# Side-chain changes in a nanobody against a VapC45 PIN-like protein

The target is a VapC45 PIN like domain-containing protein from Alphaproteobacteria.

Target sequence: MKVLFDNCTSPLMATTLNGFIEPQGHQAIHLRSLPLSHPTDVEWIEYLAASGDEWLVITGDQRIRRNKAEARAFRLAKLRGVVLDAAYQKTPMNRCCAVLVHQWPNLHETMLRFDPPIMLEMGINFKGRFRQLGV

Starting nanobody, numbered sequentially along the chain: QVQLVESGGGMVQPGGSLRLSCAASGFTVGDYAVSWVRRAPGKGPEWVSVILSERGRTSYADSVEGRFTISRDNAKNTLYLQMNSLKPEDTALYYCARPRHSDSSGRTFYWGQGTQVTVSS

Predicted complex (target, then binder):
């Protein structure tokens, strides 16, 4: 599985998760690593769809769900997504990374139980469950 | 019904050029991301290039950047791949592809039959 962190998230989260999941045959990257200069959300969603890879998108905001064109693109691309709870914005980066790494096995297993497209919310705690969002 | 038909392949010497065409029907080529994918002998599929719907933004694999140019002609509903400075490692069967949005398996594509490009002395 390939994980993409959008521009609303820190590249450090992508680097940290990648270090943990790469030995398991997964990969995490940040949107800035894509070969697209200043893409709109529709553009990078279409790019992911055209890759043919299995993607999980991690975003810091609700714009994909609330924008009709972005939501349509997300559904057509058959993507999986996670919206990080707003508390991540006020949480020190080391704790954000720790929760992310700790929760990865549960997040990965949960994502495999759902057919894409799917969007979940992830809270800032080590034992939190994922809440499904409309997309 | 969605169809993609590739053409323009052939045999060319190293350093030569070819222009591939992909005639699309059943959809408007400007409304979707459409890509070129190639399959070399004994290898799996390799993504080559994509042109996106909105602003026609393009992206290329590192191995072809600077040598290949993807484009489209919306009036002819056709996608192109201009291939310059061809190398023996560019030898492959070239397909154009569009994501299929109604498939229950998720990440499937509409493909053509492909057009063969052979770069040899």
């Amino acid at each position: 599985m390939k994980v993409l962190f959008d521009n609303c998230t820190s590249p450090l989260m992508a680097t940290t998760l990648n270090g943990f999941i790469e030995p398991q045959g997964h990969q995490a990257i940040h949107l800035r690593s894509l070969p697209l200069s200043h893409p709109t959300d529709v553009e990078w969603i279409e790019y992911l769809a055209a890759s043919g890879d299995e993607w999980l998108v991690i975003t810091g905001d609700q714009r994909i769900r609330r924008n009709k064109a972005e939501a349509r693109a997300f559904r057509l691309a058959k993507l999986r997504g996670v919206v990080l709870d707003a508390a991540y914005q006020k949480t020190p980066m080391n704790r954000c990374c720790a929760v992310l790494v700790h929760q990865w096995p549960n997040l990965h297993e949960t994502m495999l139980r759902f057919d894409p497209p799917i969007m979940l919310e992830m809270g800032i705690n080590f034992k939190g469950r994922f809440r499904q969002l409309g997309v | 019904q969605v169809q993609l038909v590739e053409s323009g392949g052939g045999m060319v010497q190293p350093g030569g050029s070819l222009r591939l065409s992909c005639a699309a029907s059943g959809f408007t080529v400007g409304d979707y991301a459409v890509s070129w994918v190639r399959r070399a002998p004994g290898k799996g599929p390799e993504w080559v290039s994509v042109i996106l719907s909105e602003r026609g933004r393009t992206s290329y694999a590192d191995s072809v950047e600077g040598r290949f140019t993807i484009s489209r002609d919306n009036a002819k509903n056709t996608l192109y791949l201009q291939m310059n400075s061809l190398k023996p490692e560019d030898t492959a069967l070239y397909y154009c592809a569009r994501p299929r949005h109604s498939d229950s398996s998720g990440r499937t594509f509409y493909w053509g039959q492909g057009t063969q490009v052979t770069v040899s002395s």

All structures and binding effects here are computed predictions, and experiments might show something different.

## Trial 1: E54Y, R57G and G106S

In the binder's CDR2, Glu54 hydrogen-bonds to target Thr40 and rests on Val42, near the like-charged Glu43. Binder Arg57 forms a salt bridge with that glutamate and bonds to the backbone of target Ser37, while Gly106 in CDR3 has no lasting contact.

The calculation disfavors the combination. Tyr54 only grazes target Glu46, and neither Gly57 nor Ser106 holds a contact. CDR3 gains some interactions, but these probably cannot repay the losses in CDR2.

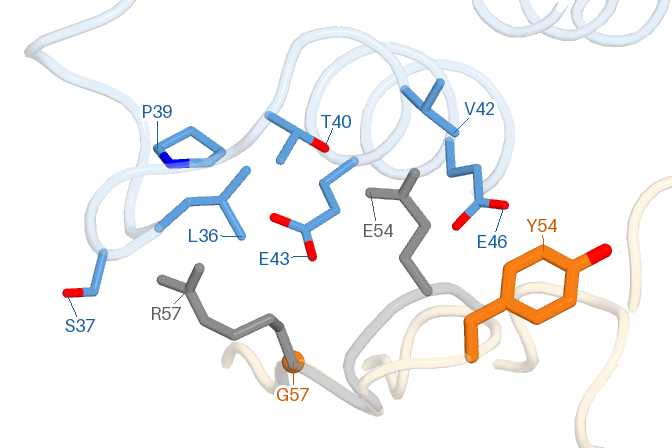
E54Y and R57G near target Ser37, Thr40, Val42, Glu43 and Glu46, with old side chains gray, new ones orange and target residues blue. Only one of the repeated predictions is pictured each time, with dashes for its possible hydrogen bonds; the text follows the consensus of the predictions, so the two can differ.

## Trial 2: A33Y and S53Y

Both binder positions meet Glu46 on a target helix. Ala33 in CDR1 lies against it, and Ser53 in CDR2 hydrogen-bonds to it through both backbone and side chain.

This pair is strongly disfavored relative to the starting design. The variant cannot be placed reliably on the target, so its contacts are unknown. Two aromatic rings may crowd a site suited to small residues.

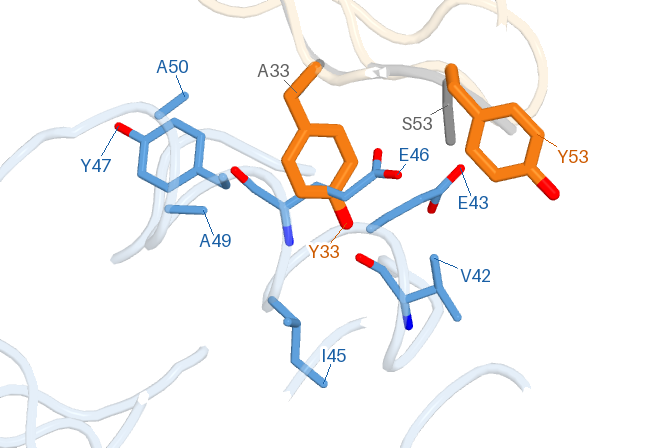
A33Y and S53Y laid onto the earlier design's pose, around target Glu43, Glu46 and Tyr47.

## Trial 3: S53K and S59G

Lysine replaces the binder serine that bonds to target Glu46. Glycine replaces Ser59 in CDR2, which bonds to the backbone of target Pro35 and leans on Tyr47.

The calculation heavily disfavors the variant, and no dependable pose emerges. Losing both serine hydroxyls could be responsible, but this trial cannot separate their effects.

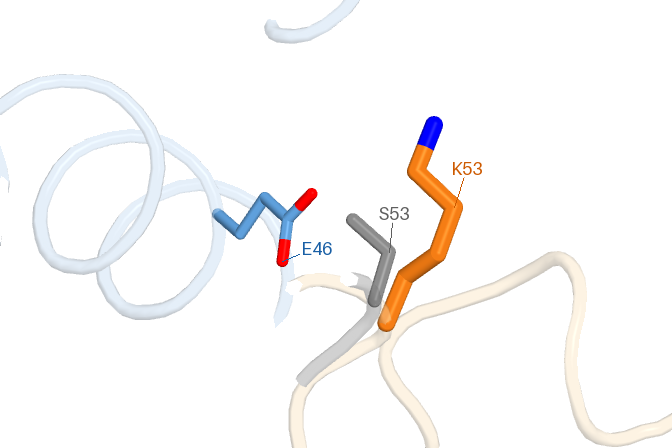
S53K beside target Glu46.

## Trial 4: S53K and R107K

The same change beside target Glu46 now comes with one in CDR3, where binder Arg107 sits close to the positive charge of target Arg80.

Against the starting design, the pair is disfavored by a wide margin. Lys53 keeps the backbone bond and lies along target Glu46, but the side-chain hydrogen bond is gone. Lys107 meets target Asp53, and binder Leu52 loses target Leu36. Suspicion falls on S53K, which this variant shares with the previous one.

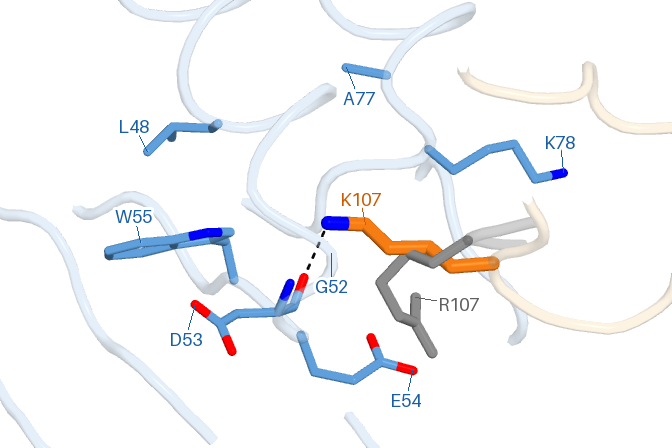
R107K near target Asp53, Glu54, Trp55 and Lys78.

## Trial 5: S35T, S53R and S104L

Binder Ser35 in CDR1 just brushes target Ala50, Ser53 holds target Glu46, and Ser104 in CDR3 has no regular partner.

The set is disfavored by the calculation. Thr35 still brushes Ala50, Leu104 skims target Lys78, and Arg53 forms a salt bridge with Glu46. However, binder Ala33 and Pro99 lose their packing against target Glu46 and Ala49, respectively. A complementary charge may not be worth the room a long side chain needs.

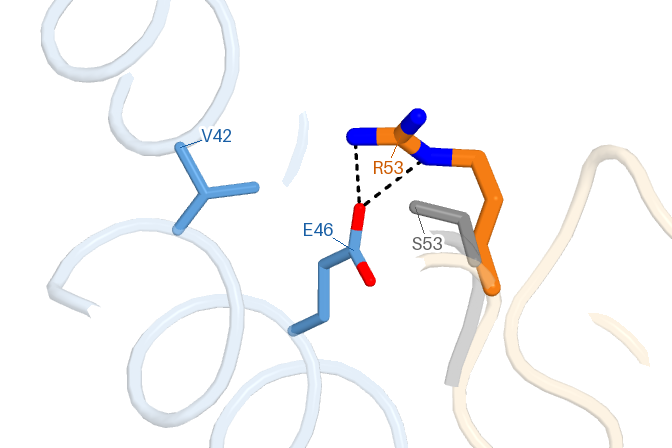
S53R with target Val42 and Glu46.

## Trial 6: S53N

Binder Ser53, with its backbone and side-chain bonds to target Glu46, now changes alone.

The calculation disfavors asparagine, so the starting design remains the best design so far. Asn53 retains only the backbone bond, although binder Glu54 gains packing against target Glu43. The likely lesson is that serine's short hydroxyl is well placed for the Glu46 carboxylate, a geometry that the larger replacements do not reproduce.

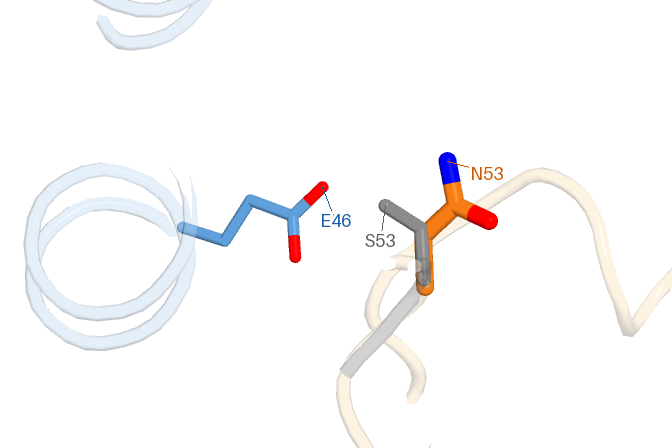
S53N next to target Glu46.

## Trial 7: V50T and L52I

In CDR2, binder Val50 rests on target Tyr47, and Leu52 fits against target Leu36, Glu43 and Glu46.

Together these changes are strongly disfavored, and the predicted placement becomes uncertain. Threonine puts a hydroxyl into a nonpolar contact, while isoleucine branches closer to the backbone than leucine. Either could spoil a close fit while hardly altering size.

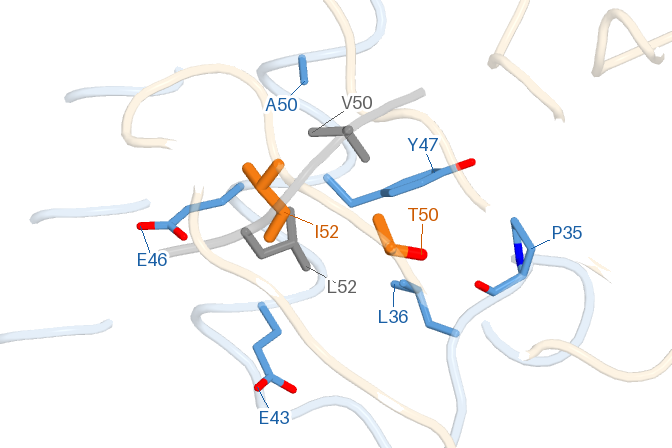
V50T and L52I among target Leu36, Glu43, Glu46 and Tyr47.

## Trial 8: H101Y and G106R

Both changes lie in the binder's CDR3. His101 sits against Leu76 on a target helix, and Gly106 makes no persistent contact.

The calculation favors this variant, which becomes the best design so far. Tyr101 keeps the Leu76 contact, while Arg106 finds no stable partner. Elsewhere, binder Ala33 gains a backbone bond to target Glu46, and Ser59 and Ser105 settle against target Pro35 and Asp115, respectively. Tyrosine's larger ring may cover the leucine better, though a contribution from Arg106 cannot be excluded.

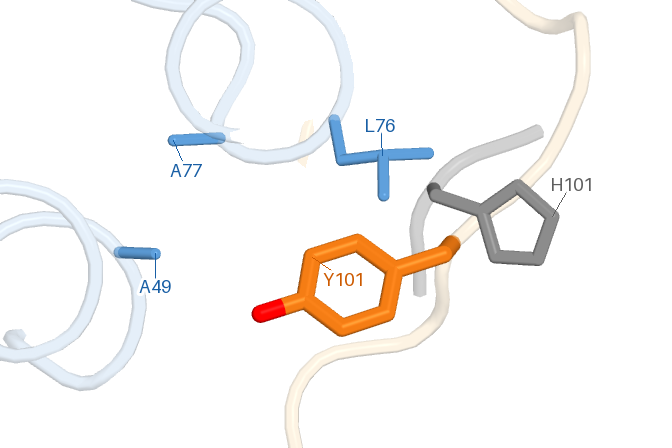
H101Y with target Ala49, Leu76 and Ala77.

## Trial 9: G30S, S35T and R100N

In the best design so far, binder Ser35 hydrogen-bonds to the backbone of target Ala50. Gly30 in CDR1 and Arg100 in CDR3 have no consistent contacts.

This combination is favored, and all three changes are carried forward. Thr35 packs against Ala50, Asn100 grazes target Lys78, and Ser30 stays unengaged. Binder Arg107 trades bonds to the target backbone for a salt bridge with target Glu54, and binder Arg57 adds a bond to the backbone of target His38. Threonine's extra methyl group and the rearranged CDR3 contacts are both plausible causes.

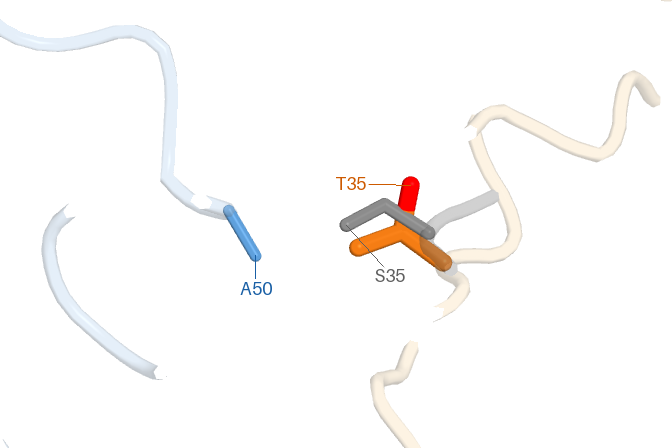
S35T beside target Ala50.

## Trial 10: L52R and F109N

Binder Leu52 now nestles among target Leu36, Glu43, Glu46 and Tyr47. Phe109 in CDR3 covers target Ala50 and Gly52.

Compared with the best design so far, the pair is sharply disfavored and has no trustworthy pose. Arginine might seem suited to the nearby glutamates, but both changes replace hydrophobic packing with polar groups, which are probably costly to bury.

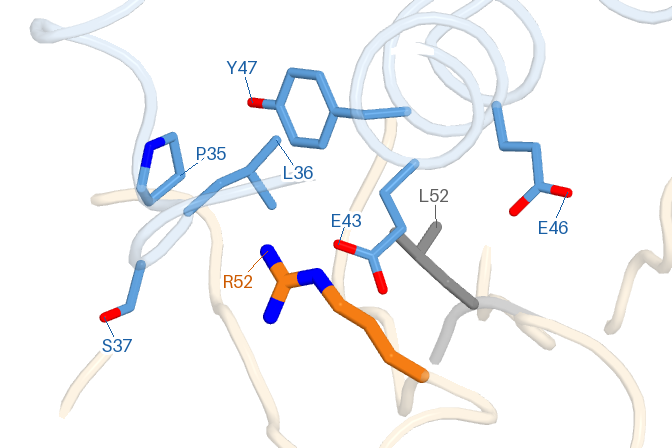
L52R among target Leu36, Glu43, Glu46 and Tyr47.

## Trial 11: V50E

Glutamate replaces binder Val50, whose nonpolar side chain lies against target Tyr47.

The calculation strongly disfavors this change and yields no reliable arrangement of the complex. A carboxylate here would probably have to shed water while approaching the negative charge of target Glu46.

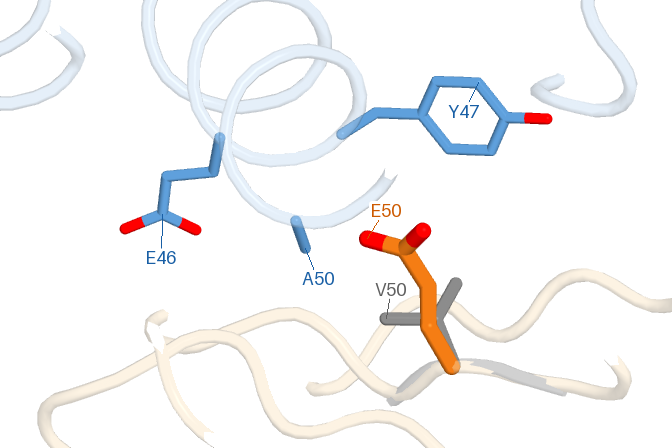
V50E near target Glu46, Tyr47 and Ala50.

## Trial 12: R57L

Binder Arg57 forms a salt bridge with target Glu43 and hydrogen-bonds to the target's loop backbone at Ser37 and His38.

Leucine is favored by the calculation and joins the best design so far. It packs against target Pro39 and Glu43. Binder Arg55 also gains packing on Glu43, while Leu52 loses target Leu36. Exposed polar interactions compete with water, so a snug nonpolar contact may be worth more, especially as Arg55 already pairs with the glutamate.

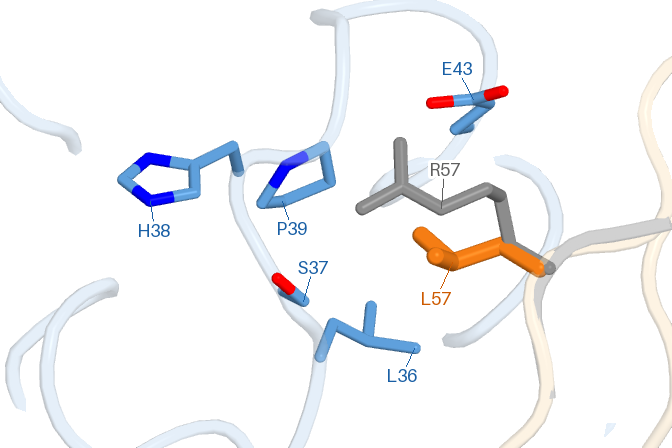
R57L alongside target Ser37, His38, Pro39 and Glu43.

## Trial 13: L52Y

Tyrosine takes the place of binder Leu52, which at this stage contacts target Glu43, Glu46 and Tyr47.

This change is heavily disfavored, leaving the binder's placement unresolved. With the isoleucine and arginine variants, it suggests a space matched to leucine's shape, although only here does position 52 change alone.

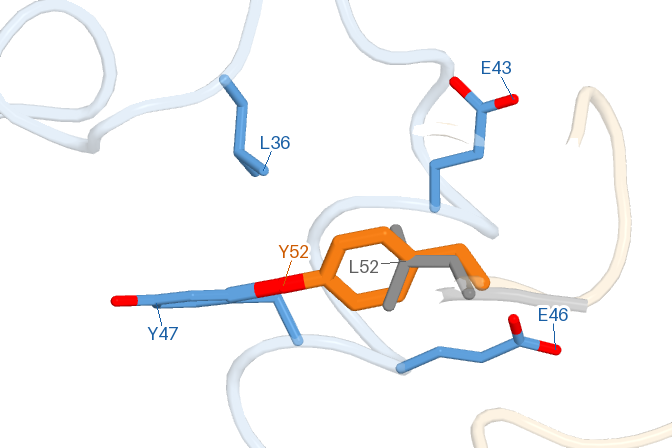
L52Y with target Leu36, Glu43, Glu46 and Tyr47.

## Trial 14: T35S and L57S

Binder Thr35 rests against target Ala50, and Leu57 against target Pro39 and Glu43.

The calculation disfavors the two serines. Ser35 only skims Ala50, Ser57 scarcely reaches Glu43, and binder Arg55 loses its packing on that glutamate. The shorter side chains probably leave too little nonpolar surface in contact.

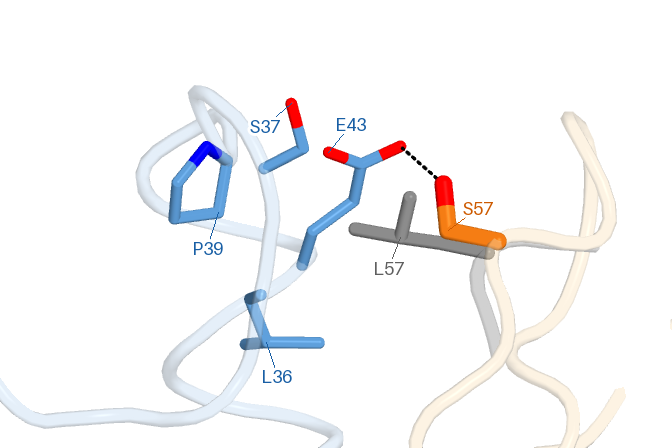
L57S near target Leu36, Ser37, Pro39 and Glu43.

## Trial 15: T35S and S59G

Binder Thr35, in contact with target Ala50, again becomes serine. Glycine replaces Ser59, which lies against target Pro35 and bonds to its backbone.

The variant is neither clearly favored nor disfavored, so the best design so far stays. Ser35 lightly touches Ala50, and Gly59 brushes target Pro35 and Leu36. New packing of binder Trp47 on target Pro35 and binder Tyr101 on target Ala49 may compensate. This tolerance suggests that L57S was the costlier change in trial 14, and S53K in trial 3.

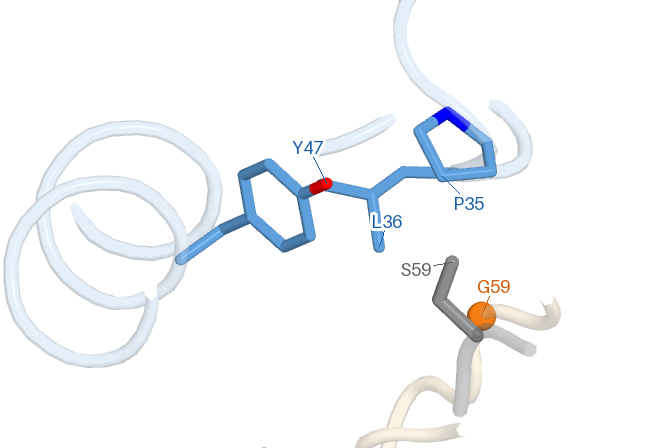
S59G with target Pro35, Leu36 and Tyr47.

## The design with G30S, S35T, R57L, R100N, H101Y and G106R

The best design overall comes from trial 12, and the calculation strongly favors it over the start. Its interface is predicted with confidence.

Final sequence: QVQLVESGGGMVQPGGSLRLSCAASGFTVSDYAVTWVRRAPGKGPEWVSVILSERGLTSYADSVEGRFTISRDNAKNTLYLQMNSLKPEDTALYYCARPNYSDSSRRTFYWGQGTQVTVSS

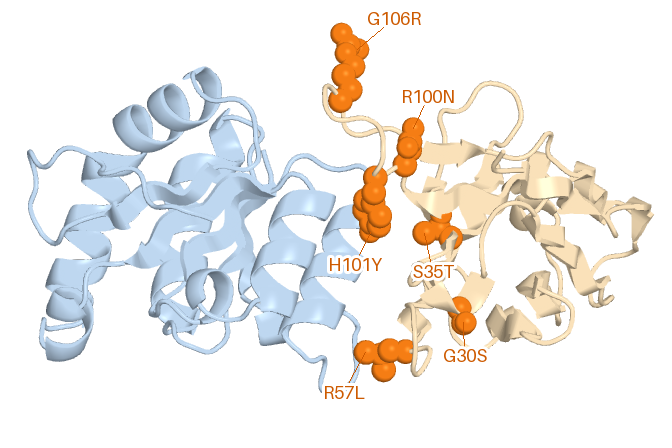
The whole final complex, with the target pale blue, the binder pale orange and side chains that differ from the start as orange spheres.

## What this target wants from a binder

The predictions favor a close fit to the target helix bearing Glu43, Glu46, Tyr47 and Ala50. Binder Ala33 and Ser53 supply small residues that hydrogen-bond to Glu46. Binder Trp47, Val50 and Leu52 give Tyr47 hydrophobic partners, while Thr35, Pro99 and Phe109 gather around target Ala50.

At target Glu43, the favored arrangement combines a positive charge at binder position 55 with leucine at 57. In CDR3, it includes aromatic Tyr101 against target Leu76 and Arg107 paired with target Glu54, though neither is tested alone. Binder position 59 appears more tolerant, and positions 30, 100 and 106 make little direct contact.

The predictions argue against larger residues at binder position 53, a negative charge at 50, and replacing leucine at 52. Even beside the target's glutamates, they tend to favor side chains that fit closely over added positive charge.